The target is a GIY-YIG nuclease family protein from Cytobacillus.

Target sequence: MKPDRKKELKQQYKEMKTYYGVIRIKNESNGKKFIDAVPNVKNRWLTSKMTLNDGRHMNKELQEDWHKYGEDVFSYEVLWRKDKSEINDMKFELQKKRKEWILKEEAYDDKGYHHKPEE

Starting antibody Fv, with its heavy (H:) and light (L:) chains each numbered sequentially: VH: QVQLVQSGAEVKKPGSSVKVSCKASGYIFTDAFMNWVRQAPGQGLEYLGIIFAEEDVPNYNEKFKGRVTITADKSTSTAYMELSSLRSEDTAVYYCARTDQDIVDISTGLDVWGQGTMVTVSS VL: DVVMTQSPLSLPVTLGQPASISCRSSQSLVDPGGNTSLYWFQQRPGQSPRRLIYQVSNRDSGVPDRFSGSGSGTDFTLKISRVEAEDVGVYYCMQTRRTKPTFGQGTKLEIK

Predicted starting complex, target first:
């Protein structure tokens, strides 16, 4: 790769910031919450709706309620985000944040789409 | 600086298929969605479907399900729309259009459009 | 499907005068978070559509301030305070309250 082209690619990459974070999908009809920690929060709502409309969502209870109540009753929020470049072990960080926010939002059992995490 | 450049005009016979390309530049292709919209001569806009380039997962307007296939090639930053079993009423300009939703700027849906590809279906 | 109905479908306007285009939806476009997913597009003769307004009233970058959007629930309006020659074209409203977008029929604006 020629030096000028390599410099262009590096600049392009630096200007395109990526945030990891925690999202919430809430069923406004019954108050149940779904929490996920994701490596890129950009466009997550539309991606989630496409997955749920296709019947491919990994959370079975959320998928069932999506079909039962329809997409119109669900809301979406990015609860927390941070610059991705600061993280050494993203997989561990996402697992940690997901657990923290499931507990914080009480998004489990009869109030959410998760089983209560230990601790 | 964001650009969507589509393949050239096509003339097709009824019963055949057409595949239109849409090459994206000026943004990270896998961070956004590509939509397809068509417009018959003198008519309004009609939605065909969408794909999330990162996951290569499409959603289609039910009217076209079974005839339309939308794909994305991450290595070339190019989206494709293929329409099969063509009829004369499929004569239209076909557009690709980007959806880019920033978490800071809640701007959704069709912010940048390609130049359009005329597809003429005639015997 | 959410049906979007525009009026008028044809809008002849004297140069320099205001223009107003109505868009009504068959159901509320307000989501549970309070956002309203209503957009306006301009298509000049021979060109691709261009987004003018997102989320009811927000102008896109580079859109002249003579264009304004307003409305709530199911009734929305696009206004041009002073029509110029380059404003000739067809205007569309669009909703994304549902994942499948739908468009109004279009309003053809012409200089009379």
């Amino acid at each position: 790769m020629k030096p000028d082209r390599k410099k262009e690619l590096k600049q392009q990459y630096k200007e395109m910031k990526t945030y990891y974070g925690v999202i919430r999908i809430k069923n406004e009809s019954n108050g149940k919450k779904f929490i996920d920690a994701v490596p890129n929060v950009k466009n997550r709502w539309l991606t989630s709706k496409m997955t749920l409309n296709d019947g491919r969502h990994m959370n079975k209870e959320l998928q069932e309620d999506w079909h039962k109540y329809g997409e119109d009753v669900f809301s979406y929020e990015v609860l927390w985000r941070k610059d991705k470049s600061e993280i050494n072990d993203m997989k561990f960080e996402l697992q940690k944040k997901r657990k923290e926010w499931i507990l914080k939002e009480e998004a489990y059992d009869d109030k959410g789409y998760h089983h209560k995490p230990e601790e | 600086q964001v650009q969507l450049v589509q393949s050239g005009a096509e003339v097709k016979k009824p019963g055949s298929s057409v595949k239109v390309s849409c090459k994206a530049s000026g943004y990270i292709f896998t961070d956004a969605f590509m939509n397809w919209v068509r417009q018959a001569p003198g008519q309004g806009l009609e939605y065909l479907g969408i794909i999330f380039a990162e996951e290569d997962v499409p959603n289609y307007n039910e009217k076209f399900k079974g005839r339309v296939t939308i794909t994305a090639d991450k290595s070339t930053s190019t989206a494709y729309m293929e329409l099969s079993s063509l009829r004369s009423e499929d004569t239209a300009v076909y557009y690709c259009a980007r959806t880019d939703q920033d978490i800071v700027d809640i701007s959704t849906g069709l912010d940048v459009w390609g130049q359009g590809t005329m597809v003429t279906v005639s015997s | 499907d959410v049906v979007m109905t525009q009026s008028p479908l044809s809008l002849p306007v004297t140069l320099g005068q205001p223009a107003s285009i109505s868009c009504r939806s068959s159901q509320s476009l307000v989501d549970p978070g309070g956002n309203t997913s209503l957009y306006w597009f301009q298509q000049r003769p021979g060109q691709s559509p261009r987004r003018l307004i997102y989320q009811v009233s927000n102008r896109d970058s580079g859109v002249p301030d003579r264009f304004s959007g307003s409305g709530s629930g199911t009734d929305f309006t696009l206004k041009i305070s002073r029509v110029e020659a380059e404003d000739v074209g067809v205007y569309y409203c669009m909703q994304t309250r549902r994942t499948k977008p739908t468009f109004g029929q279009g309003t053809k604006l012409e200089i009379k």

All structures and effects described here are computational predictions, and none rests on a measurement of binding.

## Variant 1: H:Ile103→Pro

The mutation H:Ile103→Pro, in CDR-H3, leaves predicted affinity essentially unchanged. Isoleucine lies against target Val41 and Arg81, whereas proline rests on target Lys42. One nonpolar side chain appears to substitute for the other by finding a different neighbor. The starting design remains the running best.

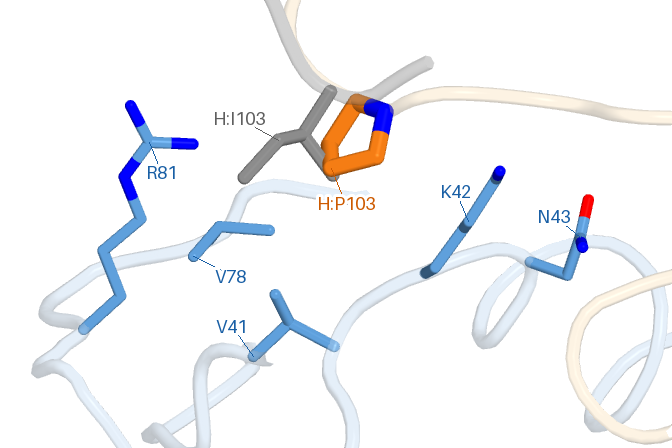
H:Ile103→Pro is shown with the old side chain in gray, the new one in orange and target residues, including Val41, Lys42 and Arg81, in blue. Only one of the repeated predictions is pictured each time, with dashes for its possible hydrogen bonds; only those that persist from model to model count as bonds in the text.

## Variant 2: H:Asn59→Arg

In CDR-H2, H:Asn59→Arg is expected to reduce affinity. The asparagine sits against target Met50, but the variant cannot be placed reliably on the target, so its contacts are unknown. A long, charged side chain may be hard to accommodate beside the nonpolar methionine. Asparagine stays.

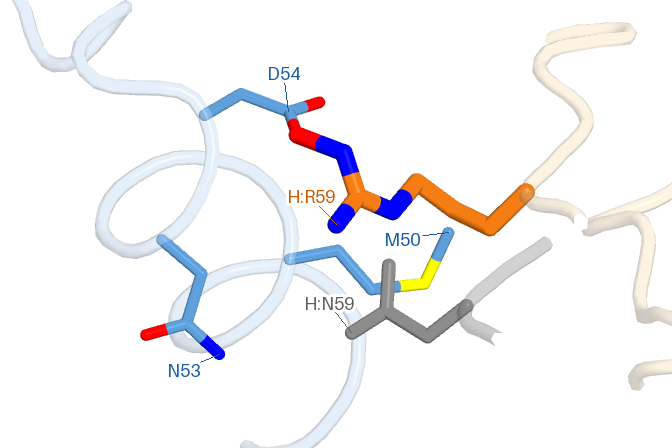
H:Asn59→Arg is shown near target Met50, Asn53 and Asp54.

## Variant 3: H:Phe52→Ile and H:Gln101→Leu

This variant pairs H:Phe52→Ile in CDR-H2 with H:Gln101→Leu in CDR-H3, and the predicted effect is strongly negative. In the running best, the phenylalanine contacts target Thr47, and the glutamine's backbone forms a hydrogen bond to target Asn43.

No dependable binding arrangement emerges for the variant. Losing the aromatic ring, the polar amide or both could be responsible, and neither mutation is kept.

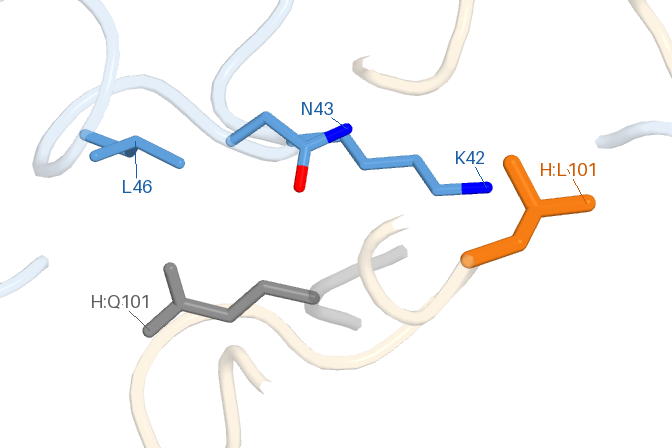
H:Gln101→Leu is shown near target Lys42, Asn43 and Leu46, with the variant superimposed on the earlier design's pose.

## Variant 4: L:Gly33→Asn

L:Gly33→Asn, in CDR-L1, is expected to enhance affinity. Glycine only grazes target Ser75, while asparagine forms a hydrogen bond to the backbone of target Tyr76, in a strand. A compact, neutral amide is a natural partner for exposed backbone groups, which plausibly explains the gain. This variant becomes the running best.

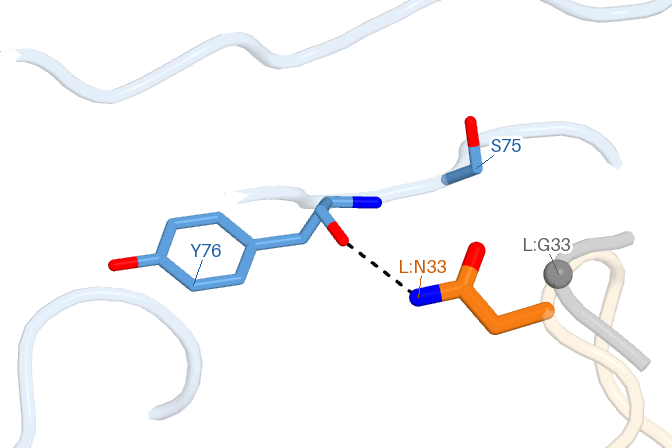
L:Gly33→Asn is shown beside target Ser75 and Tyr76.

## Variant 5: H:Ile50→Val and H:Ile103→Trp

Combining H:Ile50→Val in CDR-H2 with H:Ile103→Trp in CDR-H3 is expected to reduce affinity sharply. Beforehand, H:Ile50 touches target Met50, and H:Ile103 fits among target Val41, Lys42 and Arg81. The variant's placement is too uncertain to assign new contacts.

Valine may be too short to reach the methionine, or tryptophan too large for its site, but the two effects cannot be separated. Both isoleucines are retained.

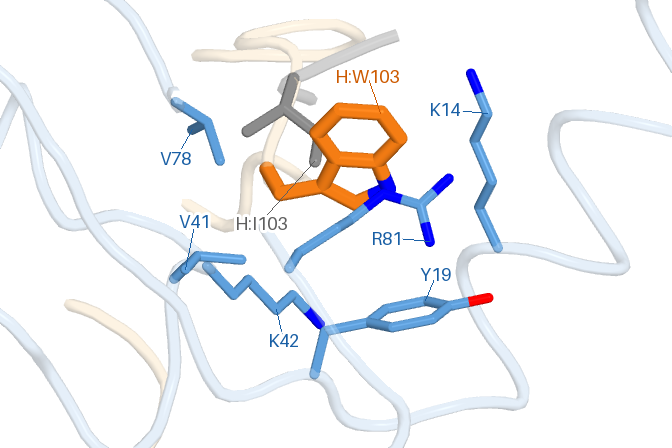
H:Ile103→Trp is shown among target Tyr19, Val41, Lys42 and Arg81.

## Variant 6: H:Pro58→Thr

For H:Pro58→Thr in CDR-H2, the predicted effect is strongly positive. Proline and threonine alike only skim target Met50 and Asp54, and the new contacts arise nearby. H:Glu55 gains a salt bridge with target Arg44, H:Val57 settles against target Met50, and H:Asn59 forms a hydrogen bond to that methionine's backbone.

Proline restricts backbone geometry, so replacing it may let the loop present its other residues more favorably. The mutation joins L:Asn33 in the running best.

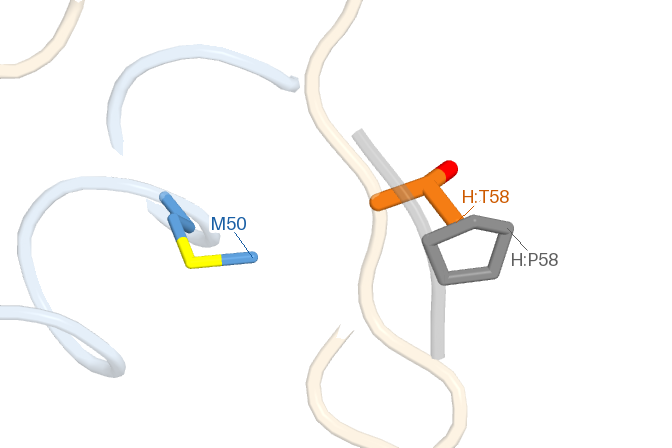
H:Pro58→Thr is shown with target Met50.

## Variant 7: H:Asp100→Lys and L:Asn33→Glu

A large reduction in affinity is expected from H:Asp100→Lys in CDR-H3 together with L:Asn33→Glu in CDR-L1. The aspartate forms a salt bridge with target Lys42, whereas the new lysine, now of like charge, finds no lasting contact. The glutamate loses asparagine's bond to the target Tyr76 backbone and merely brushes target Ser75, Tyr76 and Glu77.

Hydrogen bonds also disappear from H:Asn59, H:Gln101 and L:Gln27, and new packing against target Leu46 and Leu9 does not compensate. Charge repulsion is plausible at both sites, though neither is tested alone. The running best is unchanged.

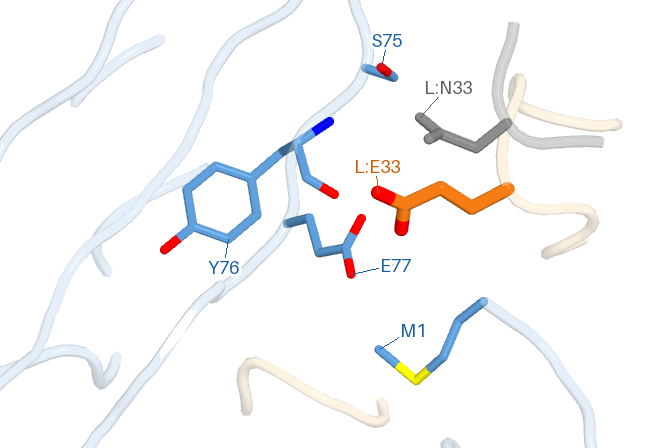
L:Asn33→Glu is shown beside target Ser75, Tyr76 and Glu77.

## Variant 8: H:Phe33→Met

The predicted effect of H:Phe33→Met, in CDR-H1, is strongly negative. Both side chains contact target Asn43, Leu46, Thr47 and Met50, so the immediate partners do not explain the drop. Elsewhere, L:Pro32 gains contact with target Phe74, but H:Asn59 loses its hydrogen bond to the target Met50 backbone, as does L:Gln27 to target Asp72.

A rigid, flat ring may set the antibody's position in a way that flexible methionine cannot. Phenylalanine stays.

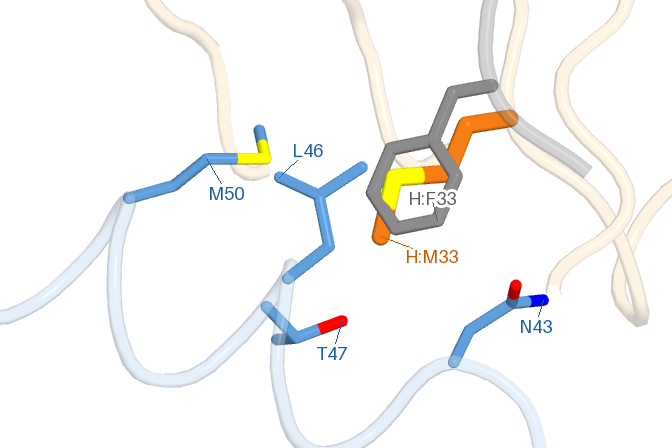
H:Phe33→Met is shown against target Asn43, Leu46, Thr47 and Met50.

## Variant 9: L:Arg97→Tyr

In CDR-L3, L:Arg97→Tyr is expected to reduce affinity greatly. Arginine lies along target Asp72 and forms a hydrogen bond to its backbone, while tyrosine keeps only the packing. The hydrogen bonds from L:Gln27 to target Asp72 and from the L:Thr99 side chain to target Glu71 also vanish, although L:Pro32 now meets target Phe74.

This acidic patch probably prefers a positively charged hydrogen bond donor to a neutral ring. The mutation is dropped.

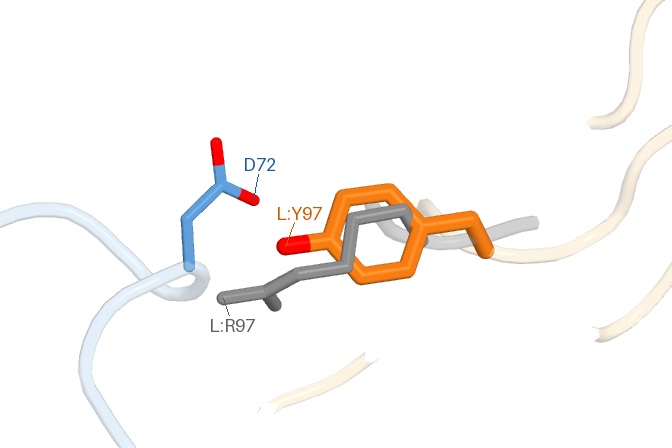
L:Arg97→Tyr is shown next to target Asp72.

## Variant 10: H:Val57→Ile

With H:Val57→Ile in CDR-H2, the predicted effect is neutral. Valine contacts target Met50, and the slightly longer isoleucine reaches target Thr47 as well. The site seems to have room for the extra carbon without rewarding it, so the running best keeps valine.

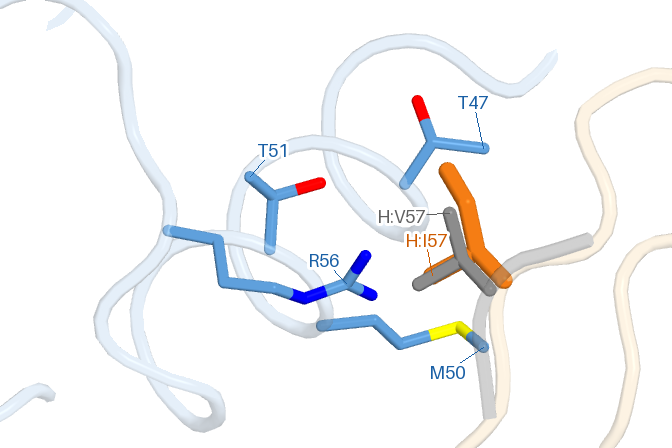
H:Val57→Ile is shown near target Thr47, Met50 and Thr51.

## Variant 11: H:Asp105→Gly and L:Asp60→Ala

Together, H:Asp105→Gly in CDR-H3 and L:Asp60→Ala in CDR-L2 have a positive predicted effect. Neither aspartate has a persistent contact with the target. The alanine has none either, and the glycine only lightly touches target Trp45 and Tyr76. Nearby, H:Gln101 gains packing against target Leu46.

Glycine may let CDR-H3 settle closer, or removing negative charge may help, but the contacts offer little explanation and neither mutation can be credited alone. Both enter the running best.

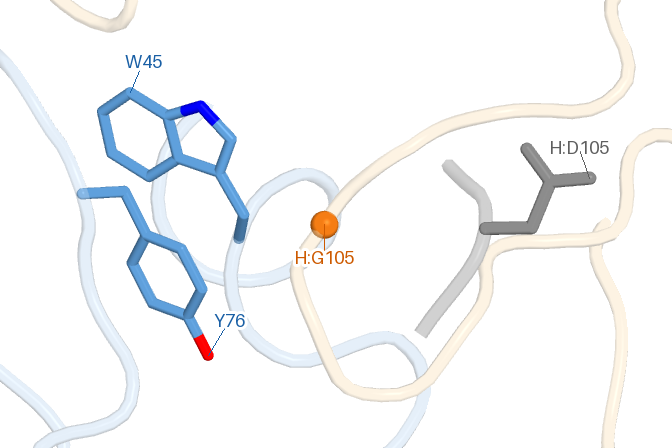
H:Asp105→Gly is shown near target Trp45 and Tyr76, with the previous binder superimposed on the new pose.

## Variant 12: L:Asn33→Tyr

L:Asn33→Tyr, in CDR-L1, is expected to reduce affinity by a wide margin. Tyrosine preserves the hydrogen bond to the target Tyr76 backbone, lies against target Ser75 and Tyr76, and adds a hydrogen bond to target Glu77. At target Asp72, however, L:Gln27 loses its hydrogen bond and L:Arg97 its packing.

The bulky ring may win its local contacts by shifting the light chain away from the acidic patch. Asparagine is retained.

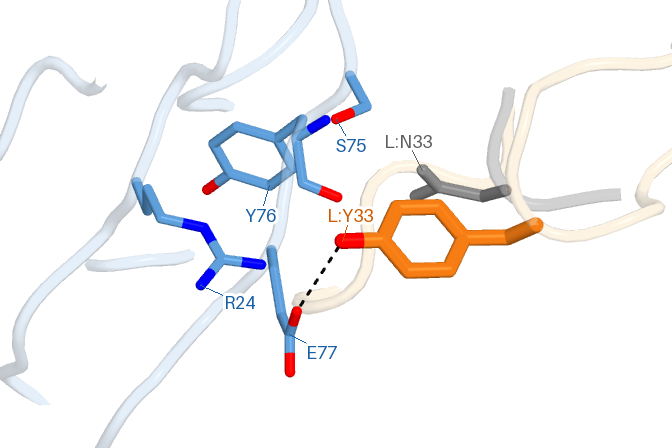
L:Asn33→Tyr is shown with target Arg24, Ser75, Tyr76 and Glu77.

## Variant 13: H:Phe52→Val and L:Arg98→Tyr

When H:Phe52→Val in CDR-H2 accompanies L:Arg98→Tyr in CDR-L3, the predicted effect is strongly negative. Phenylalanine contacts target Asn43 and Thr47, whereas valine touches target Met50 instead. Tyrosine remains against target Asp72 but lacks arginine's salt bridge to it and its contact with target Glu71.

H:Asp31 also loses its backbone hydrogen bond to target Lys42, and H:Asn59 its bonds to target Met50 and Asn53, while L:Pro32 picks up target Phe74. The missing ring and the missing charge could each contribute. Neither mutation is carried forward.

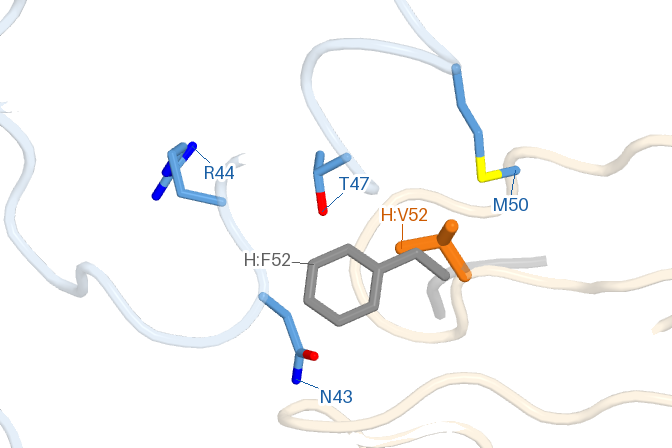
H:Phe52→Val is shown among target Asn43, Arg44, Thr47 and Met50.

## Variant 14: H:Val57→Trp and H:Gln101→Phe

Introducing H:Val57→Trp in CDR-H2 and H:Gln101→Phe in CDR-H3 is expected to reduce affinity severely. Tryptophan contacts target Met50, as valine does. Phenylalanine lies against target Lys42, Asn43 and Leu46, but cannot reproduce glutamine's side-chain hydrogen bonds to the backbone of target Trp45 and Leu46. The bonds from this position's own backbone to target Lys42 and Asn43 go too.

H:Asn59 loses its hydrogen bonds, H:Asp31 trades its bond to target Lys42 for bonds to target Thr18 and Asn40, and L:Pro32 meets target Val73. Loss of the amide is a plausible cause, though tryptophan's bulk may share the blame. The running best stands.

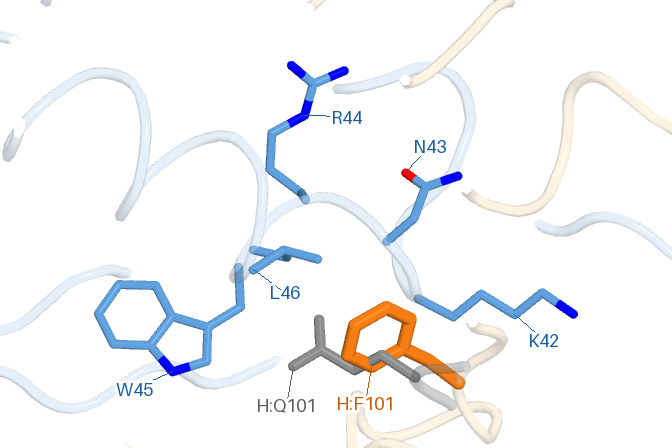
H:Gln101→Phe is shown beside target Lys42, Asn43, Trp45 and Leu46.

## The final design and what the target favors

The best design overall is variant 11, which carries H:Pro58→Thr, H:Asp105→Gly, L:Gly33→Asn and L:Asp60→Ala. Together, these mutations are expected to enhance affinity greatly over the start.

Final sequence: VH: QVQLVQSGAEVKKPGSSVKVSCKASGYIFTDAFMNWVRQAPGQGLEYLGIIFAEEDVTNYNEKFKGRVTITADKSTSTAYMELSSLRSEDTAVYYCARTDQDIVGISTGLDVWGQGTMVTVSS VL: DVVMTQSPLSLPVTLGQPASISCRSSQSLVDPNGNTSLYWFQQRPGQSPRRLIYQVSNRASGVPDRFSGSGSGTDFTLKISRVEAEDVGVYYCMQTRRTKPTFGQGTKLEIK

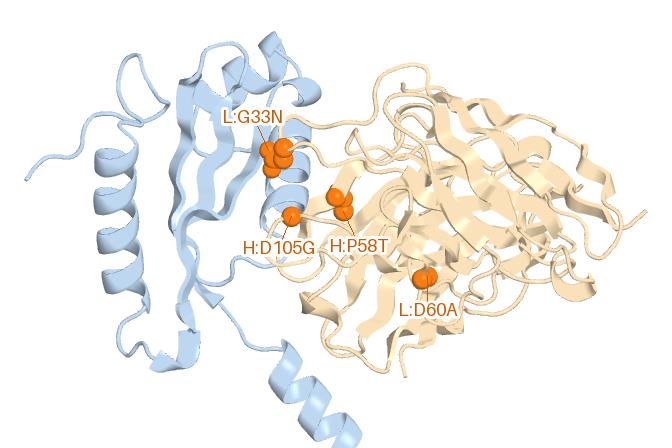
The final complex is shown with the target in pale blue, the binder in pale orange and the side chains that differ from the start as orange spheres.

Along the target surface from Asn43 to Met50, the predictions favor an aromatic ring at H:Phe33, with nonpolar support from H:Ile50, H:Phe52 and H:Val57. Polar contacts surround this patch: the amides of H:Asn59 and H:Gln101 bond to the target backbone, while the acidic H:Glu55 and H:Asp100 pair with target Arg44 and Lys42, respectively. The evidence for H:Ile50, H:Phe52, H:Asp100 and H:Gln101 is less direct, since each is mutated only as part of a pair, and H:Glu55 is never varied.

On the light chain, the predictions favor positive charge at L:Arg97, and probably L:Arg98, facing target Glu71 and Asp72, backed by hydrogen bonds from L:Gln27 and L:Thr99. The target strand at Tyr76 is best served by the compact amide of L:Asn33. At the margins of the interface, threonine is preferred to proline at H:58, and H:Gly105 with L:Ala60 to the original aspartates. Modest nonpolar exchanges at H:57 and H:103 are tolerated.

The predictions argue against removing the central aromatic rings, breaking charge pairs or replacing backbone-binding amides with bulky side chains. They favor mutations that preserve the surrounding hydrogen bonds, especially at target Met50 and Asp72, over those that add local contacts at the expense of those bonds.